Q: How can a nanobody grip a protein surface where greasy side chains, charged groups and backbone seeking hydrogen bonds lie side by side? The target is acetolactate synthase from Roseobacteraceae, possibly just one domain.

Target: MAGLLAAPLAAAQQILPTSGLEIEHHDIIAQPPVWRVRYIAPHLAQDGVLYADVAGDMELLCTQDALARIVQDGGEPSQIVITLMSAPVVFGEMTPGVTQFFESYSVESDLCIWEAF

Starting nanobody: EVQLVESGGGLVQAGGSLRLSCAASGFTFRLYRMDWYRQAPGKQRVVVASIVRDIGTSYSNSVKGRFTISRDNAKNTVYLQMNSLKPEDTAVYYCAAGHAHAFTSGSADYWGQGTQVTVSS

A: It has to bury the greasy groups without leaving polar ones unpaired. Every structure and ranking here is computed, and none is measured. Numbering runs sequentially along each chain, with no antibody scheme, and residues are the binder's unless assigned to the target.

Q: What does Tyr59Arg/His101Gly do?

A: It ranks lower than the start, which remains the parent sequence, the best design so far. Neither has a reliable binding pose, so contacts cannot explain these swaps in the CDR2 and CDR3 loops.

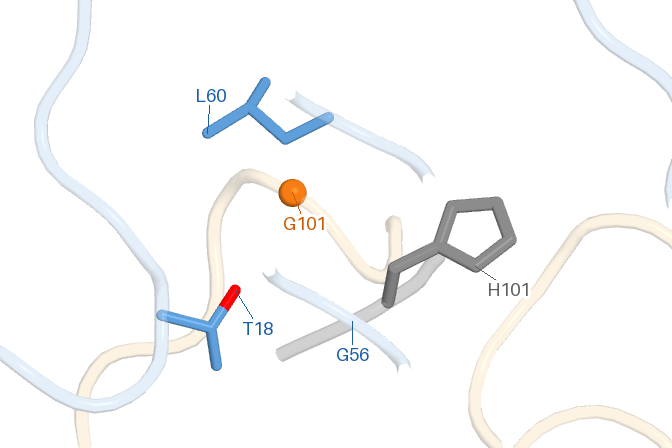
His101Gly, with the old binder laid onto the new pose: old side chain gray, new orange, and target Thr18, Gly56 and Leu60 blue. In every panel, a dashed line is a polar contact in that particular model; some don't hold up in repeat predictions, and the text doesn't count them.

Q: And Ile55Phe/His101Arg?

A: This mutant also scores below the start. It adds a ring to CDR2 and a positive charge to CDR3, but its placement is too uncertain to interpret.

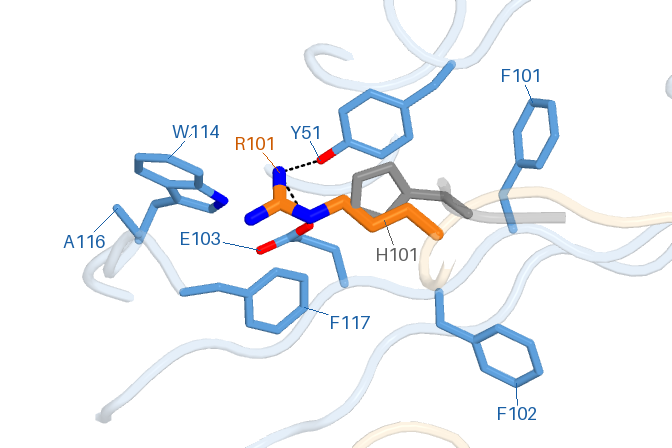
His101Arg, with target residues including Tyr51, Glu103 and Phe117.

Q: How does Ser58Ile/His99Asp fare?

A: It ranks far higher and becomes the parent sequence. A credible pose appears, with Ile58 in CDR2 against target Glu93, Met94 and Phe102, while Asp99 in CDR3 has no consistent target partner. Isoleucine plausibly suits that largely greasy patch better than serine, though either swap could be responsible.

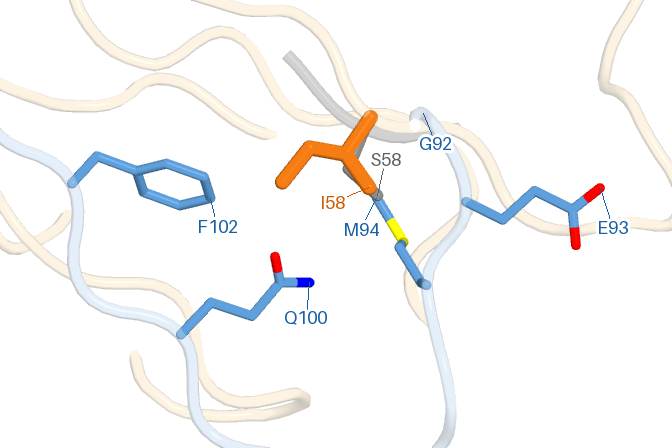
Ser58Ile, with target Gly92, Glu93, Met94, Gln100 and Phe102.

Q: What about Arg53Gly/Tyr59Ala?

A: It scores far below the parent sequence, and the pose becomes uncertain. In CDR2, Arg53 forms a salt bridge with target Glu103 and rests on target Phe117, while Tyr59 pairs its backbone with target Gly92 and Met94. Losing the charge pair may contribute.

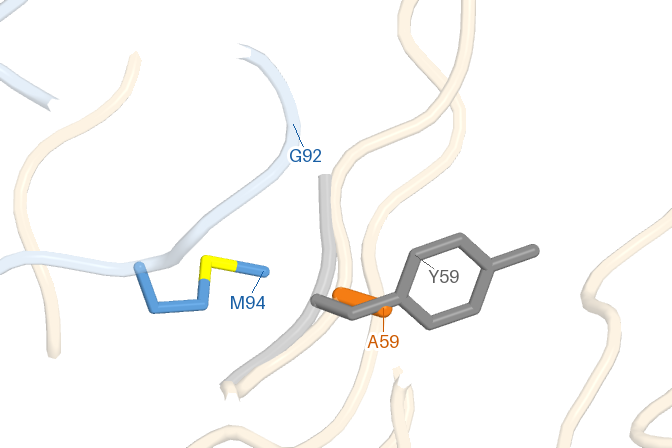
Tyr59Ala, with target Gly92 and Met94.

Q: And Leu31Glu/Ala100Val/Thr104Glu?

A: That ranks far lower, with no dependable pose. Before the swaps, Leu31 in CDR1 and Ala100 in CDR3 both touch target Phe117, and Thr104 hydrogen-bonds to target Thr99. Charge or bulk beside that ring may be unwelcome, but the three effects are inseparable.

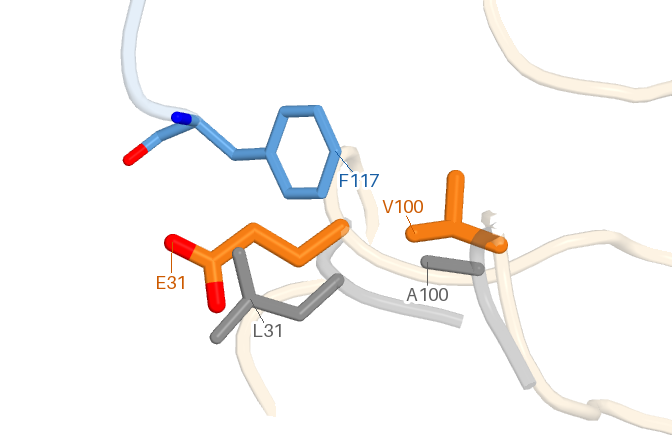
Ala100Val and Leu31Glu, with target Phe117.

Q: Where does Ile55Phe/His101Arg/Phe103Tyr land?

A: Far below the parent sequence, without a trustworthy pose. Ile55 ordinarily nestles among target Val81, Phe102, Glu103 and Ser104, while His101 and Phe103 pair their backbones with target Phe102 and Gln100, respectively. All three replacements are larger, so crowding is possible.

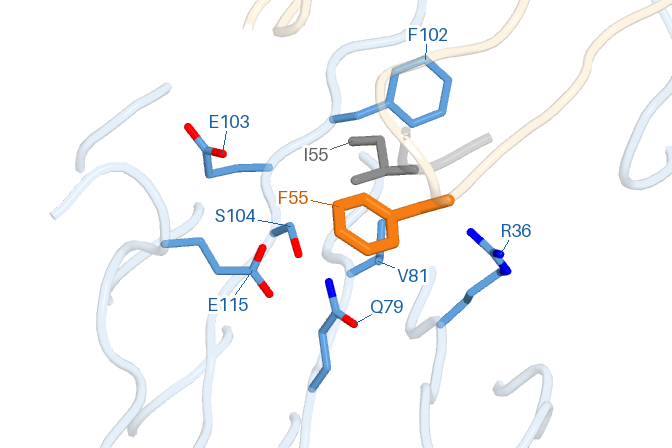
Ile55Phe, with target residues including Arg36, Val81, Phe102 and Ser104.

Q: What does His101Leu do alone?

A: It ranks far lower, and the binder can no longer be placed reliably. Besides its backbone pairing, His101 lies against target Tyr51 and Phe117 and hydrogen-bonds to target Glu103. Leucine offers neither a flat ring nor a polar side chain, which suggests that this spot favors histidine's combination.

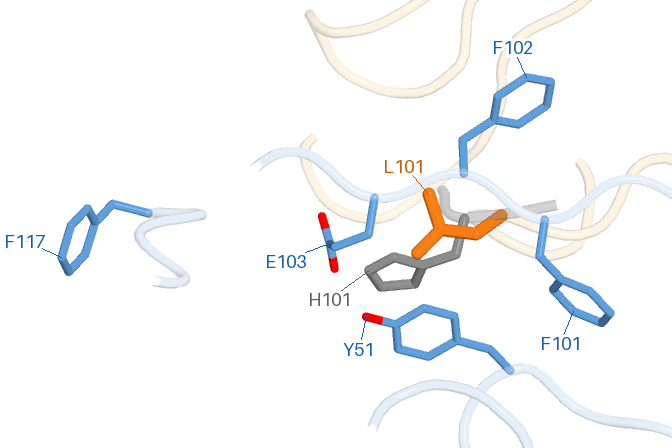
His101Leu, with target Tyr51, Phe101, Phe102, Glu103 and Phe117.

Q: And Ile58Phe/His101Arg/Phe103Tyr?

A: The mutant scores far below the parent sequence. Arg101 keeps the backbone pairing but loses target Glu103 and Phe117. Phe58 trades target Glu93 for Gly92, and Tyr103 keeps phenylalanine's contacts. Val52 and Ile55 also lose packing, hinting that CDR2 sits less snugly.

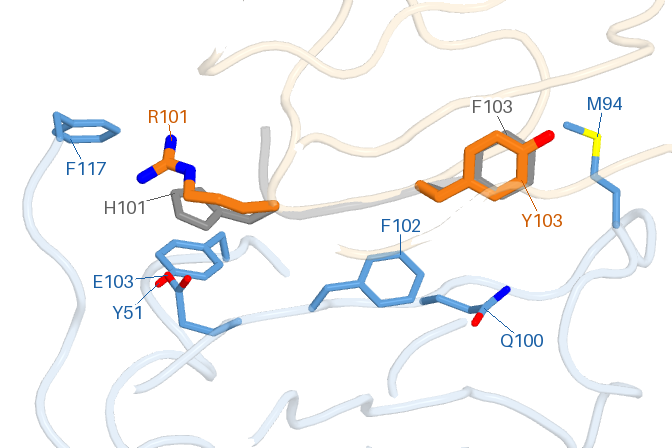
His101Arg and Phe103Tyr, with target residues including Tyr51, Met94 and Glu103.

Q: What comes of Arg30Val/Val52Pro/Arg53Val?

A: A far lower rank. Position 30 in CDR1 only grazes target Phe117 either way. Pro52, however, gives up target Phe102, Val53 loses arginine's salt bridge and packing, and Ile55 and Ile58 shed contacts. Both the missing charge and proline's constrained backbone could unsettle CDR2.

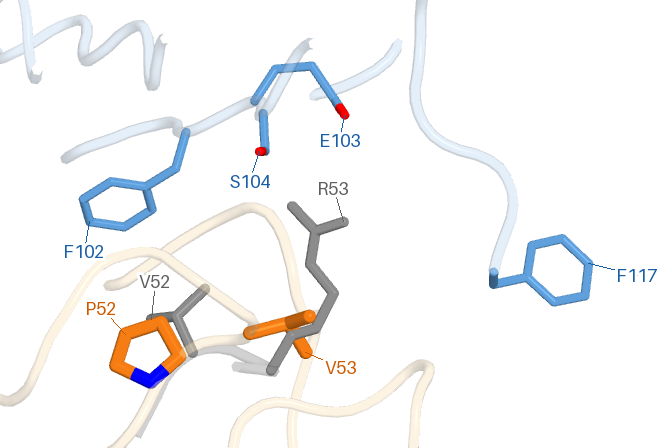
Arg53Val and Val52Pro, with target Phe102, Glu103, Ser104 and Phe117.

Q: How about Tyr59Arg by itself?

A: It scores far below the parent sequence and lacks a convincing pose. Tyr59 bonds to target Gly92 and Met94 through backbone atoms that arginine also has, so the contacts do not explain the drop.

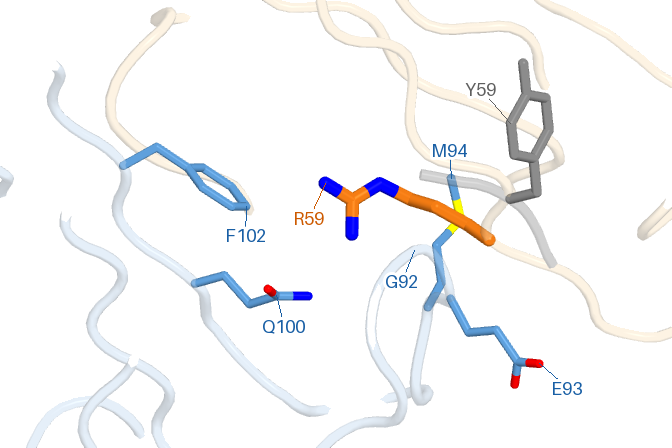
Tyr59Arg laid onto the earlier design's pose, with target Gly92, Glu93, Met94, Gln100 and Phe102.

Q: And Val52Ile/Ala100Gly/Ala102Ser?

A: This ranks higher, and all three swaps carry forward. Ile52 still meets target Phe102, Ser102 still meets target Phe101, and Gly100 lets go of target Phe117. Arg53 gains a hydrogen bond to the backbone of target Phe102, so the benefit may come from a small shift in the loops.

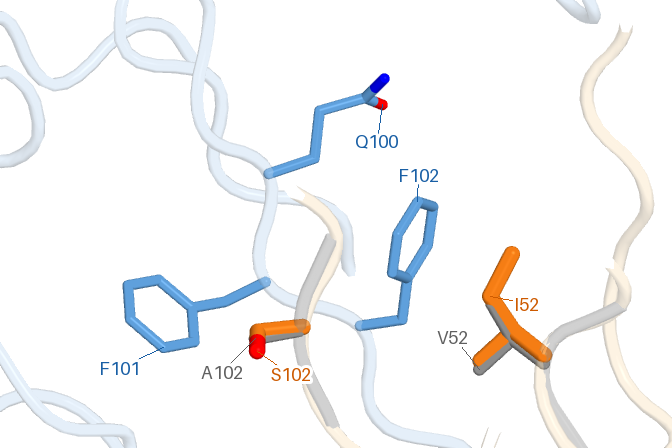
Ala102Ser and Val52Ile, with target Gln100, Phe101 and Phe102.

Q: What happens with Arg53Lys/Tyr59Leu/Phe103His?

A: It scores below the new parent sequence. Lys53 preserves the salt bridge but not the bond to the target backbone, perhaps because lysine lacks arginine's spread of hydrogen-bond donors. Leu59 and His103 retain their predecessors' contacts, while Ile55 slips off target Phe102.

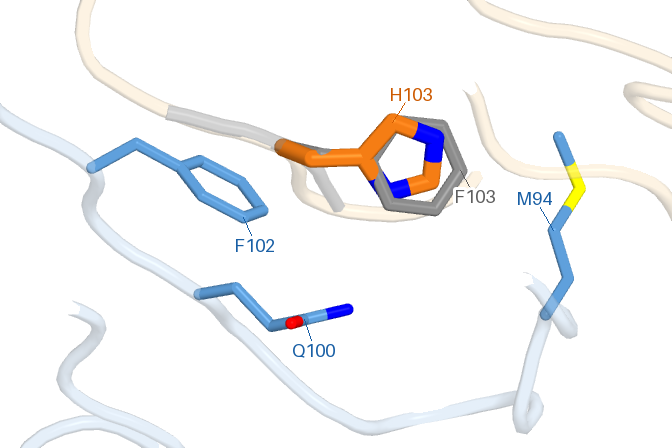
Phe103His, with target Met94, Gln100 and Phe102.

Q: And Asp99His/Gly100Glu?

A: That mutant ranks far lower. Neither CDR3 position holds the target steadily before or after, yet Arg53 loses its bond to the target backbone. An indirect effect on loop shape is plausible.

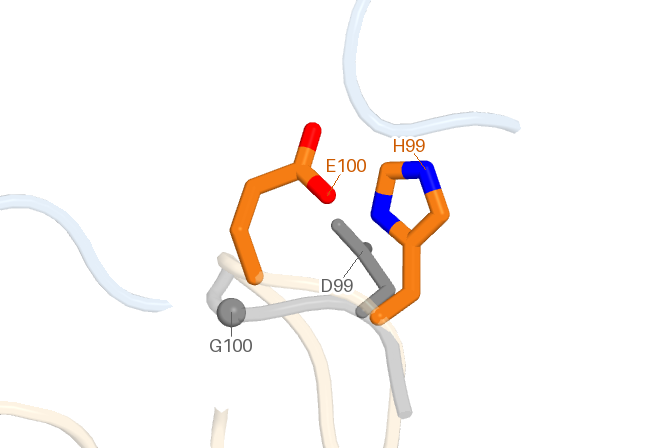
Asp99His and Gly100Glu, with no target residue near enough to draw.

Q: What does Ile52Tyr do?

A: It scores far below the parent sequence. Tyrosine still reaches target Phe102, but both Arg53 and Ile55 lose their hold on that residue. The large ring probably displaces its neighbors.

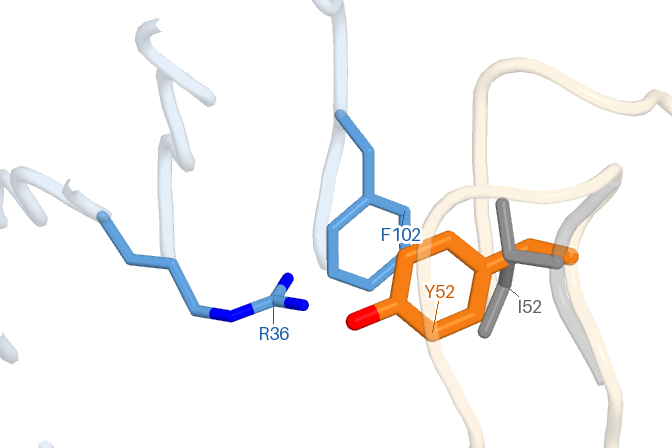
Ile52Tyr, with target Arg36 and Phe102.

Q: And Ile52Leu/Phe103Leu?

A: It too ranks far lower. Both leucines keep the old contacts, and packing is added between Leu103 and target Gln100 and between Ile58 and target Gly92. However, Arg53, Ile55 and Ile58 all part from target Phe102, suggesting that shape matters here as well as greasiness.

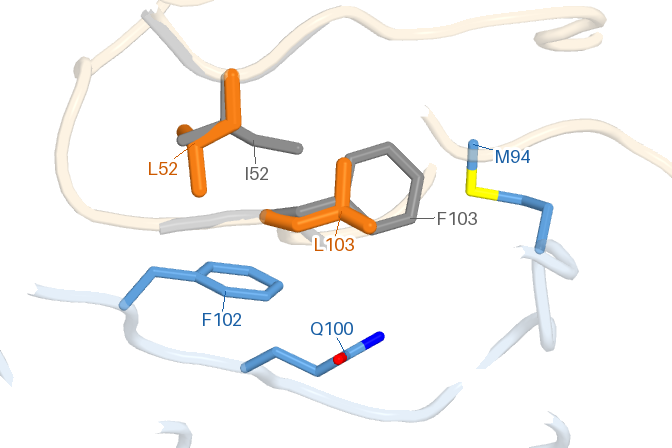
Phe103Leu and Ile52Leu, with target Met94, Gln100 and Phe102.

Q: How does Gly56Met fare?

A: It scores above the parent sequence and replaces it. Glycine at this CDR2 position merely brushes target Arg36, whereas methionine lies against target Phe91 and Phe102. Its flexible, nonpolar chain likely covers aromatic surface that glycine cannot reach.

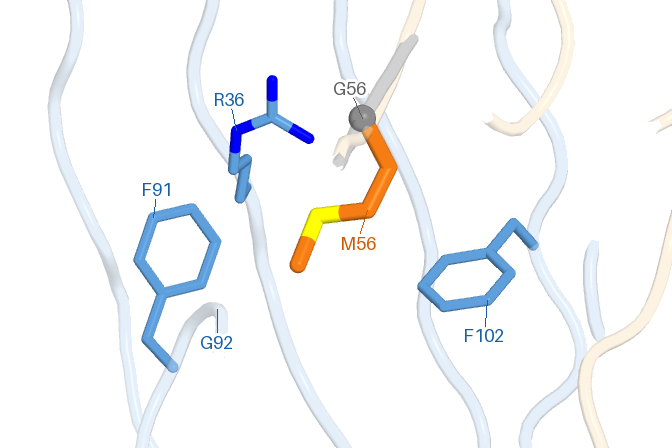
Gly56Met, with target Arg36, Phe91, Gly92 and Phe102.

Q: What about Arg30Tyr/Ile58His/His101Val?

A: The mutant ranks far lower. Tyr30 rests on target Phe117 as arginine does, and His58 exchanges target Glu93 for Gly92. Val101 loses target Glu103 and Phe117, and hydrogen bonds from Arg53 and Thr104 disappear. This fits a preference for His101 without isolating it.

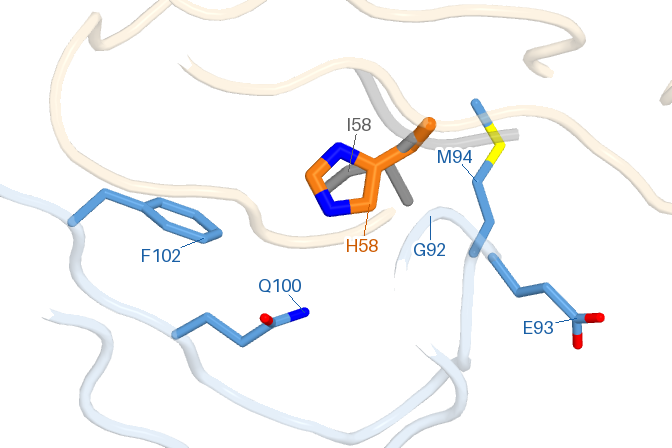
Ile58His, with target Gly92, Glu93, Met94, Gln100 and Phe102.

Q: And Ile52Val/Gly100Ala/Ser105Pro?

A: It ranks higher and is kept. Val52 stays on target Phe102, and Ala100 regains target Phe117. In CDR3, where Ser105 has no stable partner, proline skims target Met94, Thr95, Pro96 and Val98. In the framework, Ser60 now meets target Met94, and Lys64 bonds to the backbone of target Phe91. Proline may stiffen the loop helpfully, but no swap can take sole credit.

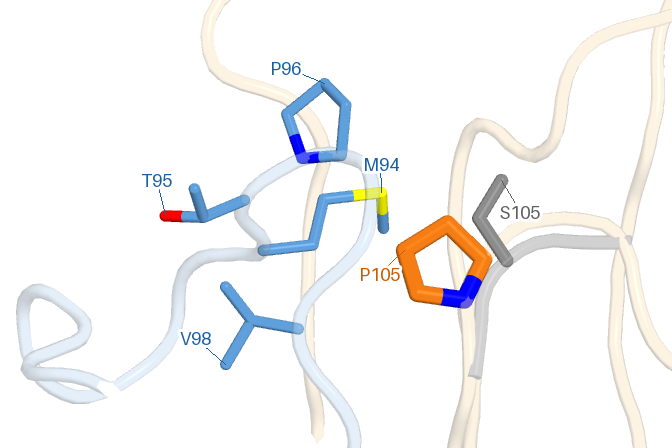
Ser105Pro, with target Met94, Thr95, Pro96 and Val98.

Q: Which design ranks highest overall?

A: That mutant, which scores far above the start and has a confidently predicted interface. Its net changes are Gly56Met/Ser58Ile/His99Asp/Ala102Ser/Ser105Pro.

Its sequence: EVQLVESGGGLVQAGGSLRLSCAASGFTFRLYRMDWYRQAPGKQRVVVASIVRDIMTIYSNSVKGRFTISRDNAKNTVYLQMNSLKPEDTAVYYCAAGDAHSFTPGSADYWGQGTQVTVSS

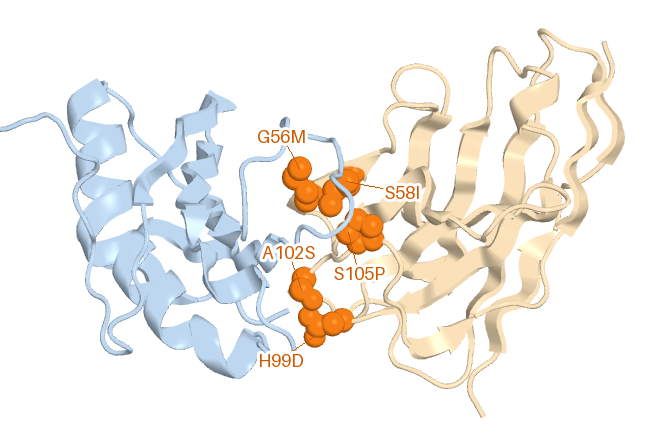
The whole final complex, target pale blue and binder pale orange, with side chains that differ from the start as orange spheres.

Q: So what does this target want from a binder?

A: The predictions favor nonpolar cover around target Phe102 and Met94: valine or isoleucine at 52, methionine at 56, isoleucine at 55 and 58, and phenylalanine at 103. They favor Arg53 and His101 as polar partners for target Glu103, with Leu31 and a small residue at 100 near target Phe117. Backbone hydrogen bonds from Tyr59, His101 and Phe103 complete the modelled grip.

The clearest things to avoid, each scoring far lower as a single swap, are tyrosine at 52, arginine at 59 and leucine at 101. Combined swaps also argue, less directly, against replacing Arg53 or enlarging position 100. A new side chain can keep its own contacts while its neighbors lose theirs, so the predictions favor shapes that fit the whole loop.